Researcher: The target is the Fe(2+)-requiring acireductone dioxygenase of Elysia chlorotica, and the binder is a 92-residue minibinder.

Target sequence: MKMRKGYKFEDEVTLSKGTSEETDKMIEENSREHIHAHEEARMILDGSGYFDVRDVYDQWIRIEARPGDMLVIPAGAYHRFILDENNMLKCKRLFPGCDPVWKAIYRPQADTHDVRKQYIQKHICTDCCSPCC

Starting design: PRRRSVADLLAALRRRYAGRPPSRRIYLQLPPEEIDLSDAEIEEAIRNGEIRVDPDFGGPSVIVDRPAFREVLRSYFPPDPFRHPVEIERVR

Here is the predicted structure of the unmutated complex.
Amino acid sequence: MKMRKGYKFEDEVTLSKGTSEETDKMIEENSREHIHAHEEARMILDGSGYFDVRDVYDQWIRIEARPGDMLVIPAGAYHRFILDENNMLKCKRLFPGCDPVWKAIYRPQADTHDVRKQYIQKHICTDCCSPCC
Amino acid sequence: PRRRSVADLLAALRRRYAGRPPSRRIYLQLPPEEIDLSDAEIEEAIRNGEIRVDPDFGGPSVIVDRPAFREVLRSYFPPDPFRHPVEIERVR
């Protein structure tokens, strides 16, 4: 299995509550339902946690992430990250450009964002030959 | 589109996992109004690790293994309810 080509930036983060104020803020921000304007690519190195993603019926799918997993969440997909009882996840963050943008976009602004509209057209309303919905 | 039958889903999962619990888990949220199980059946499913209730997940969820995930969704939910674009790969 091969990693996606074209990731030009990577860093490493460890998420564990009570490590620092900066880490706690990141954990809280990631735990709120959000989208990004770019795809989210995470390679899990250690620990565990949950990646929750909305399906086409707006129901949660919770993915148990474990070391060796590579998760790619598309731009515009509503998701969140929840630490489990182990209180630790270590991962690589991968970004296709040299200047990563990690900004989370929350409801209600996310609902009308162009990236969200493109996601809906591409992944949810795919049963027609033109823009759906 | 077909209505989901949680009872049929659980029966199929029990046949699939006889003797082997799921190792890489995915939890599918179950809207309360779509659950066709009695309270006793729900409690039994929770005891057997087939349904899980998480406070932050908005209600009960059914547990499936990752290899069966797409097949289960196609079999027991409306056509293509899993246009879920998340890619999950084993890197090691």

How does the design sit?

Modeller: Its first strand pairs backbones with target W60, R62 and E64, and its fourth with target G68, M70 and V72. Hydrophobic binder side chains cover target V53, I61 and I63. Binder D54 and D56 form salt bridges with target R62, while binder R24 and R66 pair with target D69. All structures and binding effects here are model predictions, so experiments might show something different.

Researcher: What does F57E+V91N do, in a loop and the fourth strand?

Modeller: It is predicted to impair binding severely. In the starting design, F57 lies against target D52, W60 and R62, and V91 against target M43 and M70. The variant has no reliable placement, so its contacts are unknown. Making both side chains polar plausibly sacrifices hydrophobic packing.

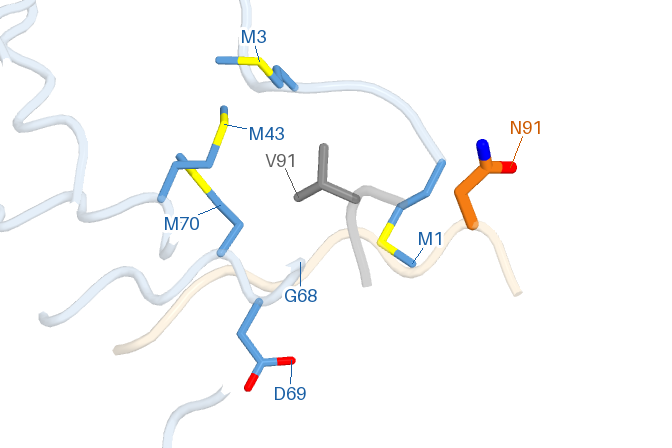
V91N, with the variant overlaid on the earlier pose, shows the old side chain in gray, the new in orange and target residues including M43 and M70 in blue. Each close-up shows one of several predicted models, with close polar atoms joined by dashes; the text follows the consensus of the predictions, so the two can differ.

Researcher: And F57L alone?

Modeller: This variant is predicted to bind better and becomes the incumbent. Leucine keeps the packing on target W60 and R62 but leaves target D52, while binder Q29 gains a hydrogen bond to target Q59. A smaller hydrophobic group may fit this partly charged surface more comfortably.

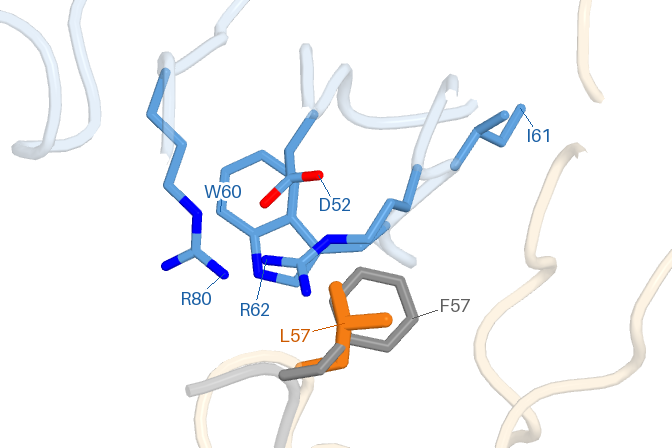
F57L is shown beside target D52, W60 and R62.

Researcher: What about H84Y, in the loop before the fourth strand?

Modeller: Predicted binding is about the same, so the incumbent stays. Histidine only grazes target P74 and H123, whereas tyrosine rests on target I61. Binder F77 also meets target Y57, but the added packing brings no evident benefit.

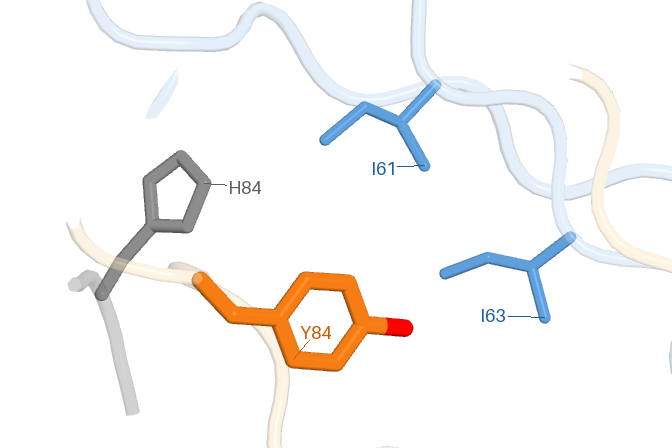
H84Y appears near target I61 and I63, with the old binder overlaid on the new pose.

Researcher: How does R66L+P85I+R92V fare?

Modeller: Affinity is expected to be essentially unchanged, and the variant is set aside. Binder position 66, in the third helix, loses its salt bridge to target D69. Loop residue 85 moves from target P74 to V53 and D55, and the binder's terminal residue still only brushes target G68. Gains and losses may cancel.

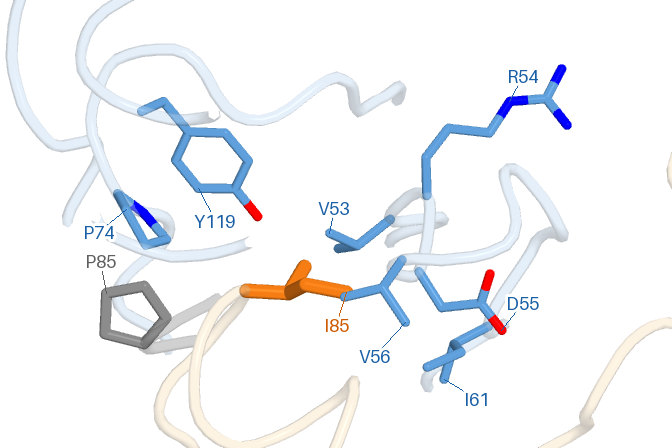
P85I appears with target V53, D55 and P74, with the old binder overlaid on the new pose.

Researcher: What of P1M+L28F, at the N-terminus and in the first strand?

Modeller: The pair is computed to be unfavorable. Methionine loses proline's faint contact with target Y57, and phenylalanine sits on target I61 just as leucine does. These contacts do not explain the decline.

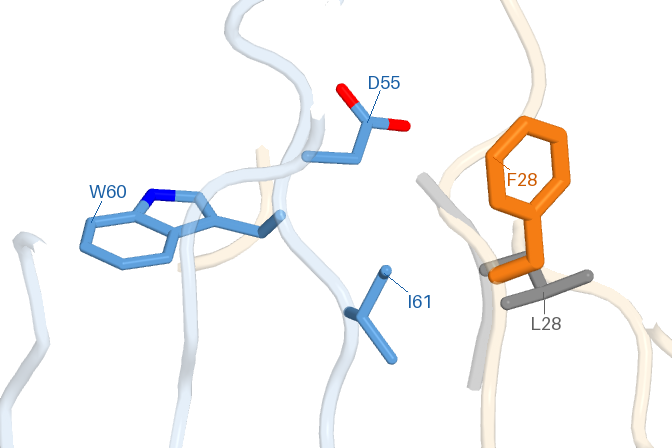
L28F is shown with target D55, W60 and I61.

Researcher: And D56E+R66H+P81W?

Modeller: That is expected to reduce affinity sharply. Loop residue E56 preserves aspartate's bonds to target R62 and R80, but H66 loses the bridge to target D69. In the fourth helix, P81 packs against target D55 and Y57 and bonds to the backbone of V56, whereas tryptophan merely skims V56. The latter mutations look the likelier causes, though neither is isolated.

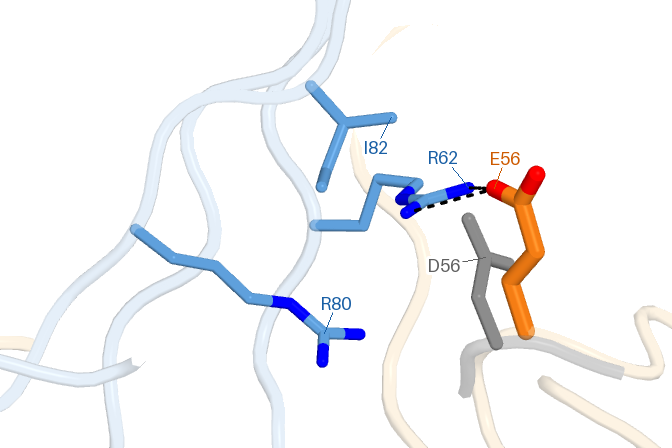
D56E is shown beside target R62, R80 and I82.

Researcher: What happens with F77Y+P81L+H84Y, in and around the fourth helix?

Modeller: Together they are predicted to improve binding, and all join F57L in the incumbent. Where F77 has no stable partner, Y77 hydrogen-bonds to target D55 and lies along D55, V56 and Y57. L81 trades proline's contacts for packing on target V56, and Y84 lightly touches target I63. The new hydroxyl at 77 may help, but the credit belongs to the combination.

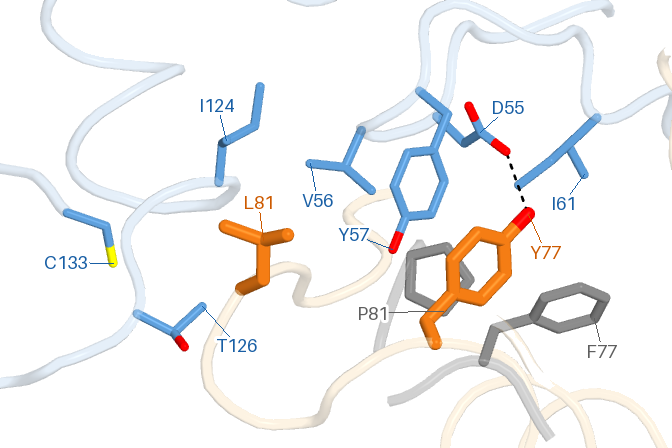
P81L and F77Y appear near target D55, V56 and Y57, with the old binder overlaid on the new pose.

Researcher: How about R24K+F69D, in a loop and the third helix?

Modeller: This is predicted to diminish binding. Binder residue 24 no longer rests on target R66, and residue 69 leaves target I61. Aspartate is probably a poor replacement for an aromatic ring beside isoleucine, although the lysine may contribute too.

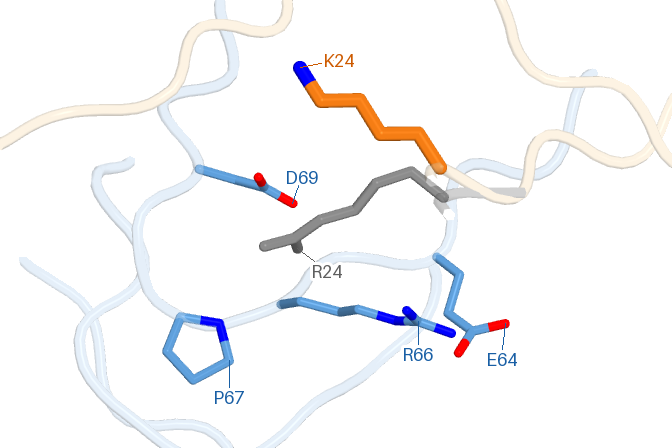
R24K is shown with target E64, R66 and D69.

Researcher: What does D56E+F82A give?

Modeller: It is expected to enhance affinity, and both mutations are carried forward. E56 keeps the salt bridge to target R62 and the backbone hydrogen bond to target R80, while binder D54 regains its bridge to R62. Alanine gives up the fourth-helix phenylalanine's packing on target D55 and V56, but binder Y84 now reaches D55 and bonds to the backbone of target V53. Removing the ring may let that tyrosine settle, though either mutation could be responsible.

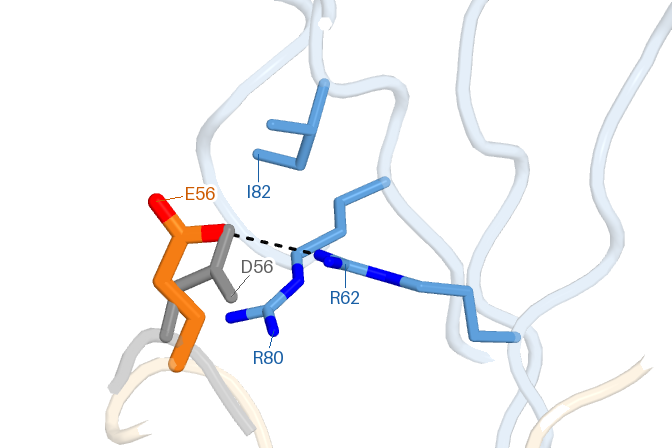
D56E is drawn with target R62, R80 and I82.

Researcher: And Y27V, in the first strand?

Modeller: The variant is predicted to bind far worse. Valine retains backbone pairing and packing with target R62, yet other contacts disappear: a hydrogen bond from R25 to target E64, P31's packing on target Q59, and D54's bridge to target R62. The large ring may help organize this whole edge.

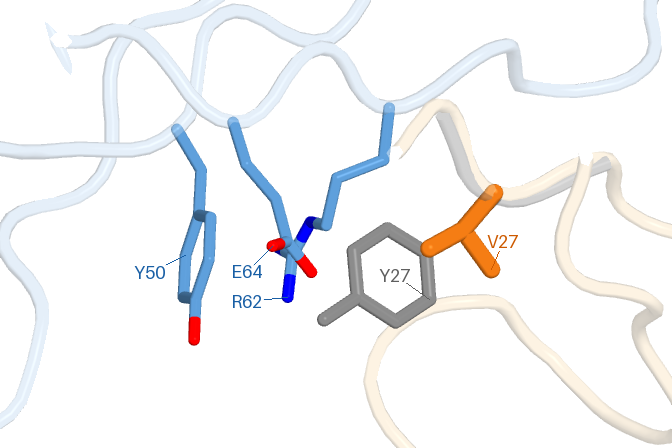
Y27V is shown beside target Y50, R62 and E64.

Researcher: What about R25H+E87I, in the first and fourth strands?

Modeller: It is computed to be strongly unfavorable. Both positions keep their backbone pairing, but residue 25 loses its salt bridge and packing with target E64, and residue 87 loses its bridge to target R4 and packing on target V72. Strand pairing apparently needs support from the side chains.

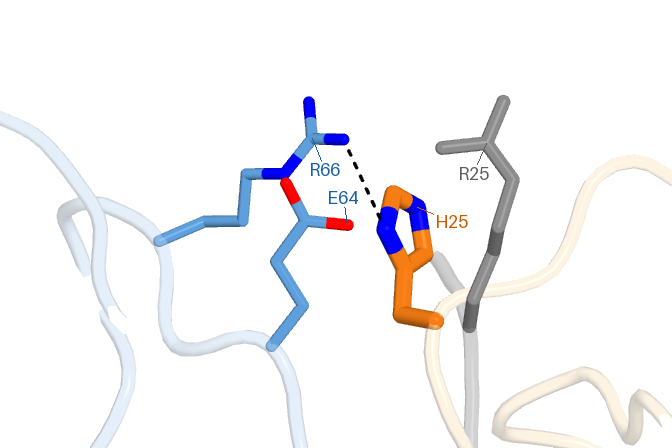
R25H is shown near target E64 and R66.

Researcher: How does Y27L+R66E compare?

Modeller: It is predicted to bind worse than the incumbent. Leucine keeps tyrosine's contacts with target R62 and also meets target E64. Binder E66 loses the bridge to target D69, which its reversed charge might repel. The decline is milder than with Y27V, perhaps because leucine replaces more of the ring's bulk.

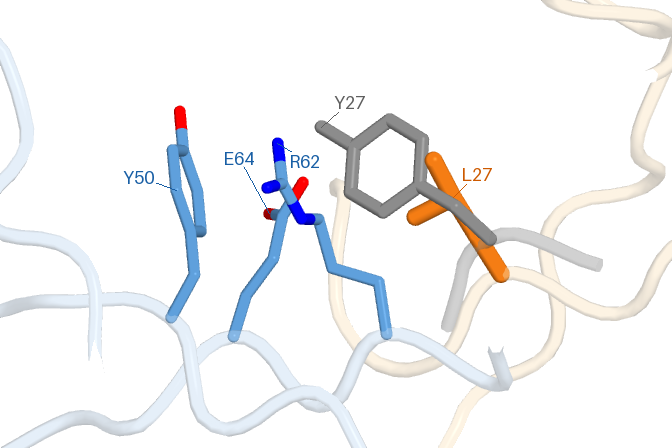
Y27L is drawn with target Y50, R62 and E64.

Researcher: And R25L+P78R+E87S?

Modeller: This combination is predicted to diminish binding greatly. L25 and S87 still pair and pack with target E64 and V72, respectively, but the salt bridges to target E64 and R4 are gone. Loop residue R78 stays on target Y57 and adds a bridge to target D55, without rescuing the variant. As with R25H+E87I, losing the strand charges is a plausible cause.

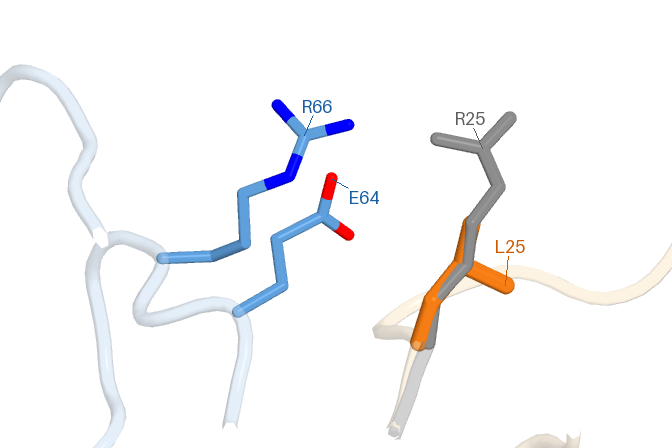
R25L is shown beside target E64 and R66.

Researcher: What comes of V86P+I88V, where the loop enters the fourth strand?

Modeller: These are expected to reduce affinity. Proline adds target I63 and I73 to valine's contact with V53, and V88 reaches target L71 as well as I63. However, binder Y84 loses its bond to target V53 and packing on I61, and binder E87 loses packing on target V72. Proline's constrained backbone may displace its neighbors.

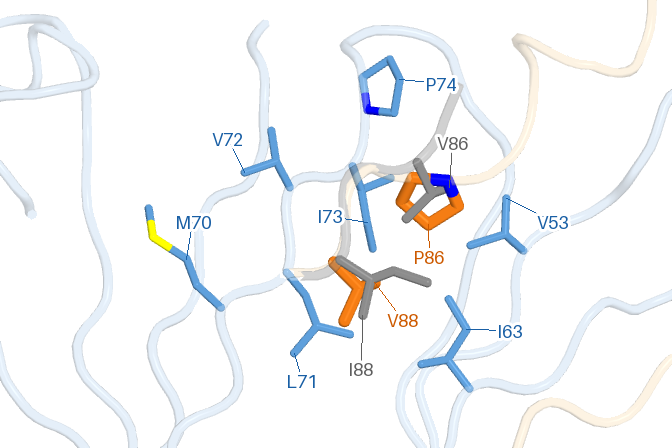
V86P and I88V appear with target V53, I63, L71 and I73.

Researcher: What about R25K+P31S, in the first strand and the following loop?

Modeller: No real change in binding is predicted, and the incumbent stands. Lysine keeps the hydrogen bonds and packing with target E64 but not the salt bridge, while serine swaps packing on target Q59 for a hydrogen bond. That bridge therefore seems dispensable here, at least with a positive charge still at 25.

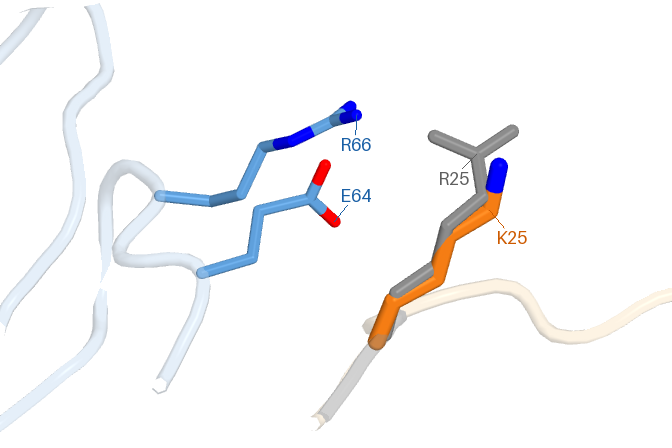
R25K is drawn near target E64 and R66.

Researcher: And the loop mutation P85E by itself?

Modeller: It is predicted to impair binding heavily. Proline nestles against target P74, Y119 and H123, while glutamate keeps only H123, and binder Y84 loses its bond to target V53. A flexible, charged residue probably suits this cluster of rings poorly and holds the loop less firmly.

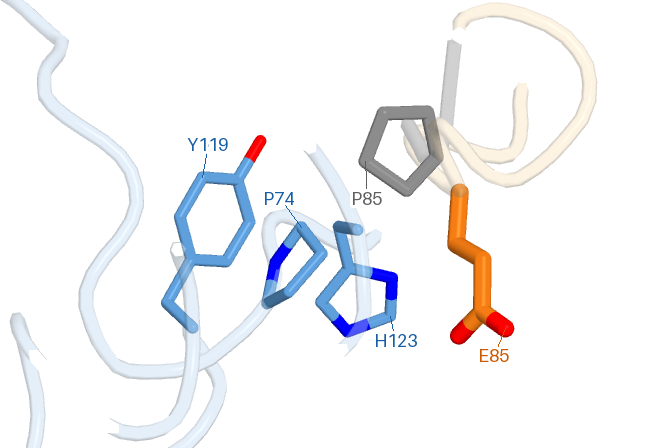
P85E is shown with target P74, Y119 and H123.

Researcher: How does P1M+I88V do?

Modeller: The variant is predicted to bind worse. The binder's previously free first residue now brushes target Y57, and V88 again adds target L71 to I63. The shorter valine may fill the space less well, but the contacts show no clear cause, and neither mutation is isolated.

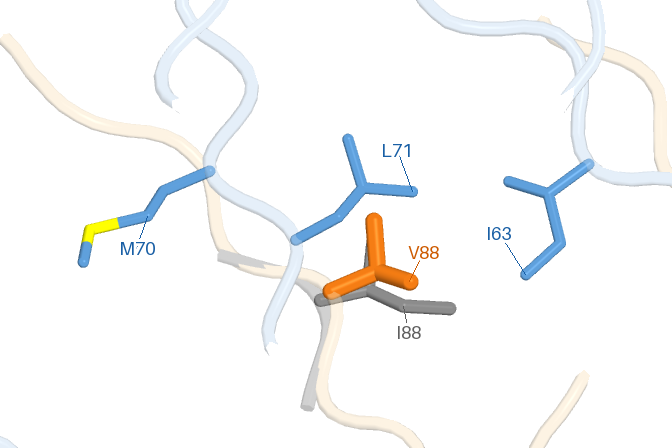
I88V is shown beside target I63, M70 and L71.

Researcher: What does L28F do alone?

Modeller: It is computed to be unfavorable. Either side chain lies on target I61, and binder V91 shifts its packing from target M1 to G68. The ring may be an awkward shape here, which could also account for P1M+L28F.

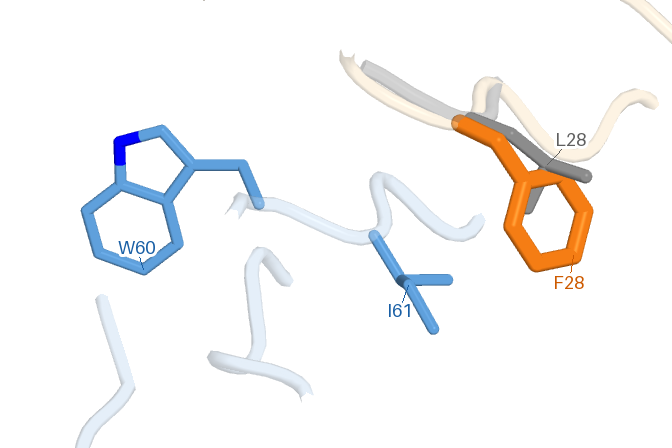
L28F is drawn with target W60 and I61.

Researcher: And R83P+P85F+I88V?

Modeller: That set is expected to reduce affinity. Proline at 83 loses arginine's hydrogen bond and packing with target T126 and may disturb the fourth helix. F85 leaves target P74, Y119 and H123 for V53, D55, V56 and I61, while binder Y84 loses its hold on V53 and D55, suggesting that the rings compete. V88 again touches target I63 and L71.

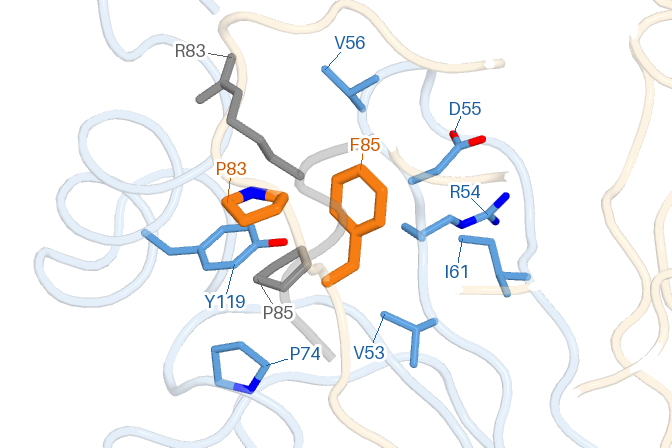
P85F and R83P appear with target V53, D55, V56 and I61.

Researcher: Which design is best overall?

Modeller: The incumbent carrying D56E+F57L+F77Y+P81L+F82A+H84Y, which is predicted to bind far better than the start, with a confidently modelled interface.

Final design: PRRRSVADLLAALRRRYAGRPPSRRIYLQLPPEEIDLSDAEIEEAIRNGEIRVDPELGGPSVIVDRPAFREVLRSYYPPDLARYPVEIERVR

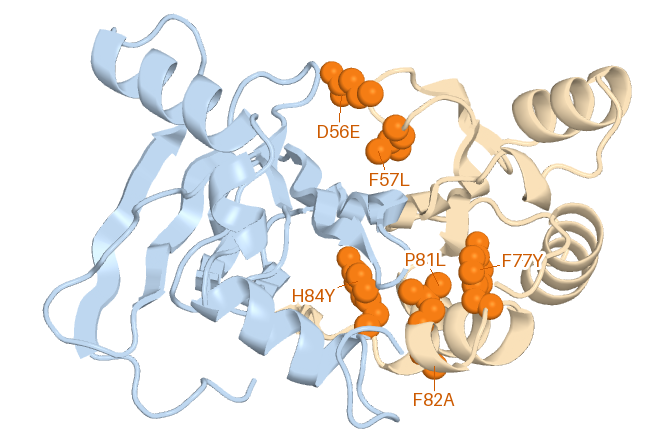
The whole final complex shows the target in pale blue and the binder in pale orange, with side chains that differ from the start as orange spheres.

Researcher: What does this target want from a binder?

Modeller: The predictions favor backbone pairing along target W60 to E64 and G68 to V72, supported by well-fitted hydrophobic side chains. That means binder L28 and F69 on target I61, L57 on target W60 and R62, I88 on target I63, and V91 among the target's methionines. Single mutations support tyrosine at 27, proline at 85, and leucine over phenylalanine at both 28 and 57.

Combined mutations point, less directly, to complementary charges: acids at binder 54 and 56 for target R62, glutamate at 87 for target R4, a basic residue at 25 by target E64, and arginines at 24 and 66 for target D69. Near target V53 to Y57, the favored binder combination is Y77, L81 and Y84 with a small residue at 82.

The predictions argue against shrinking binder position 27, placing acids at its hydrophobic contacts, stripping the charges from 25 and 87 together, or disturbing the loop around Y84 and P85. Touching more target residues does not by itself improve predicted binding.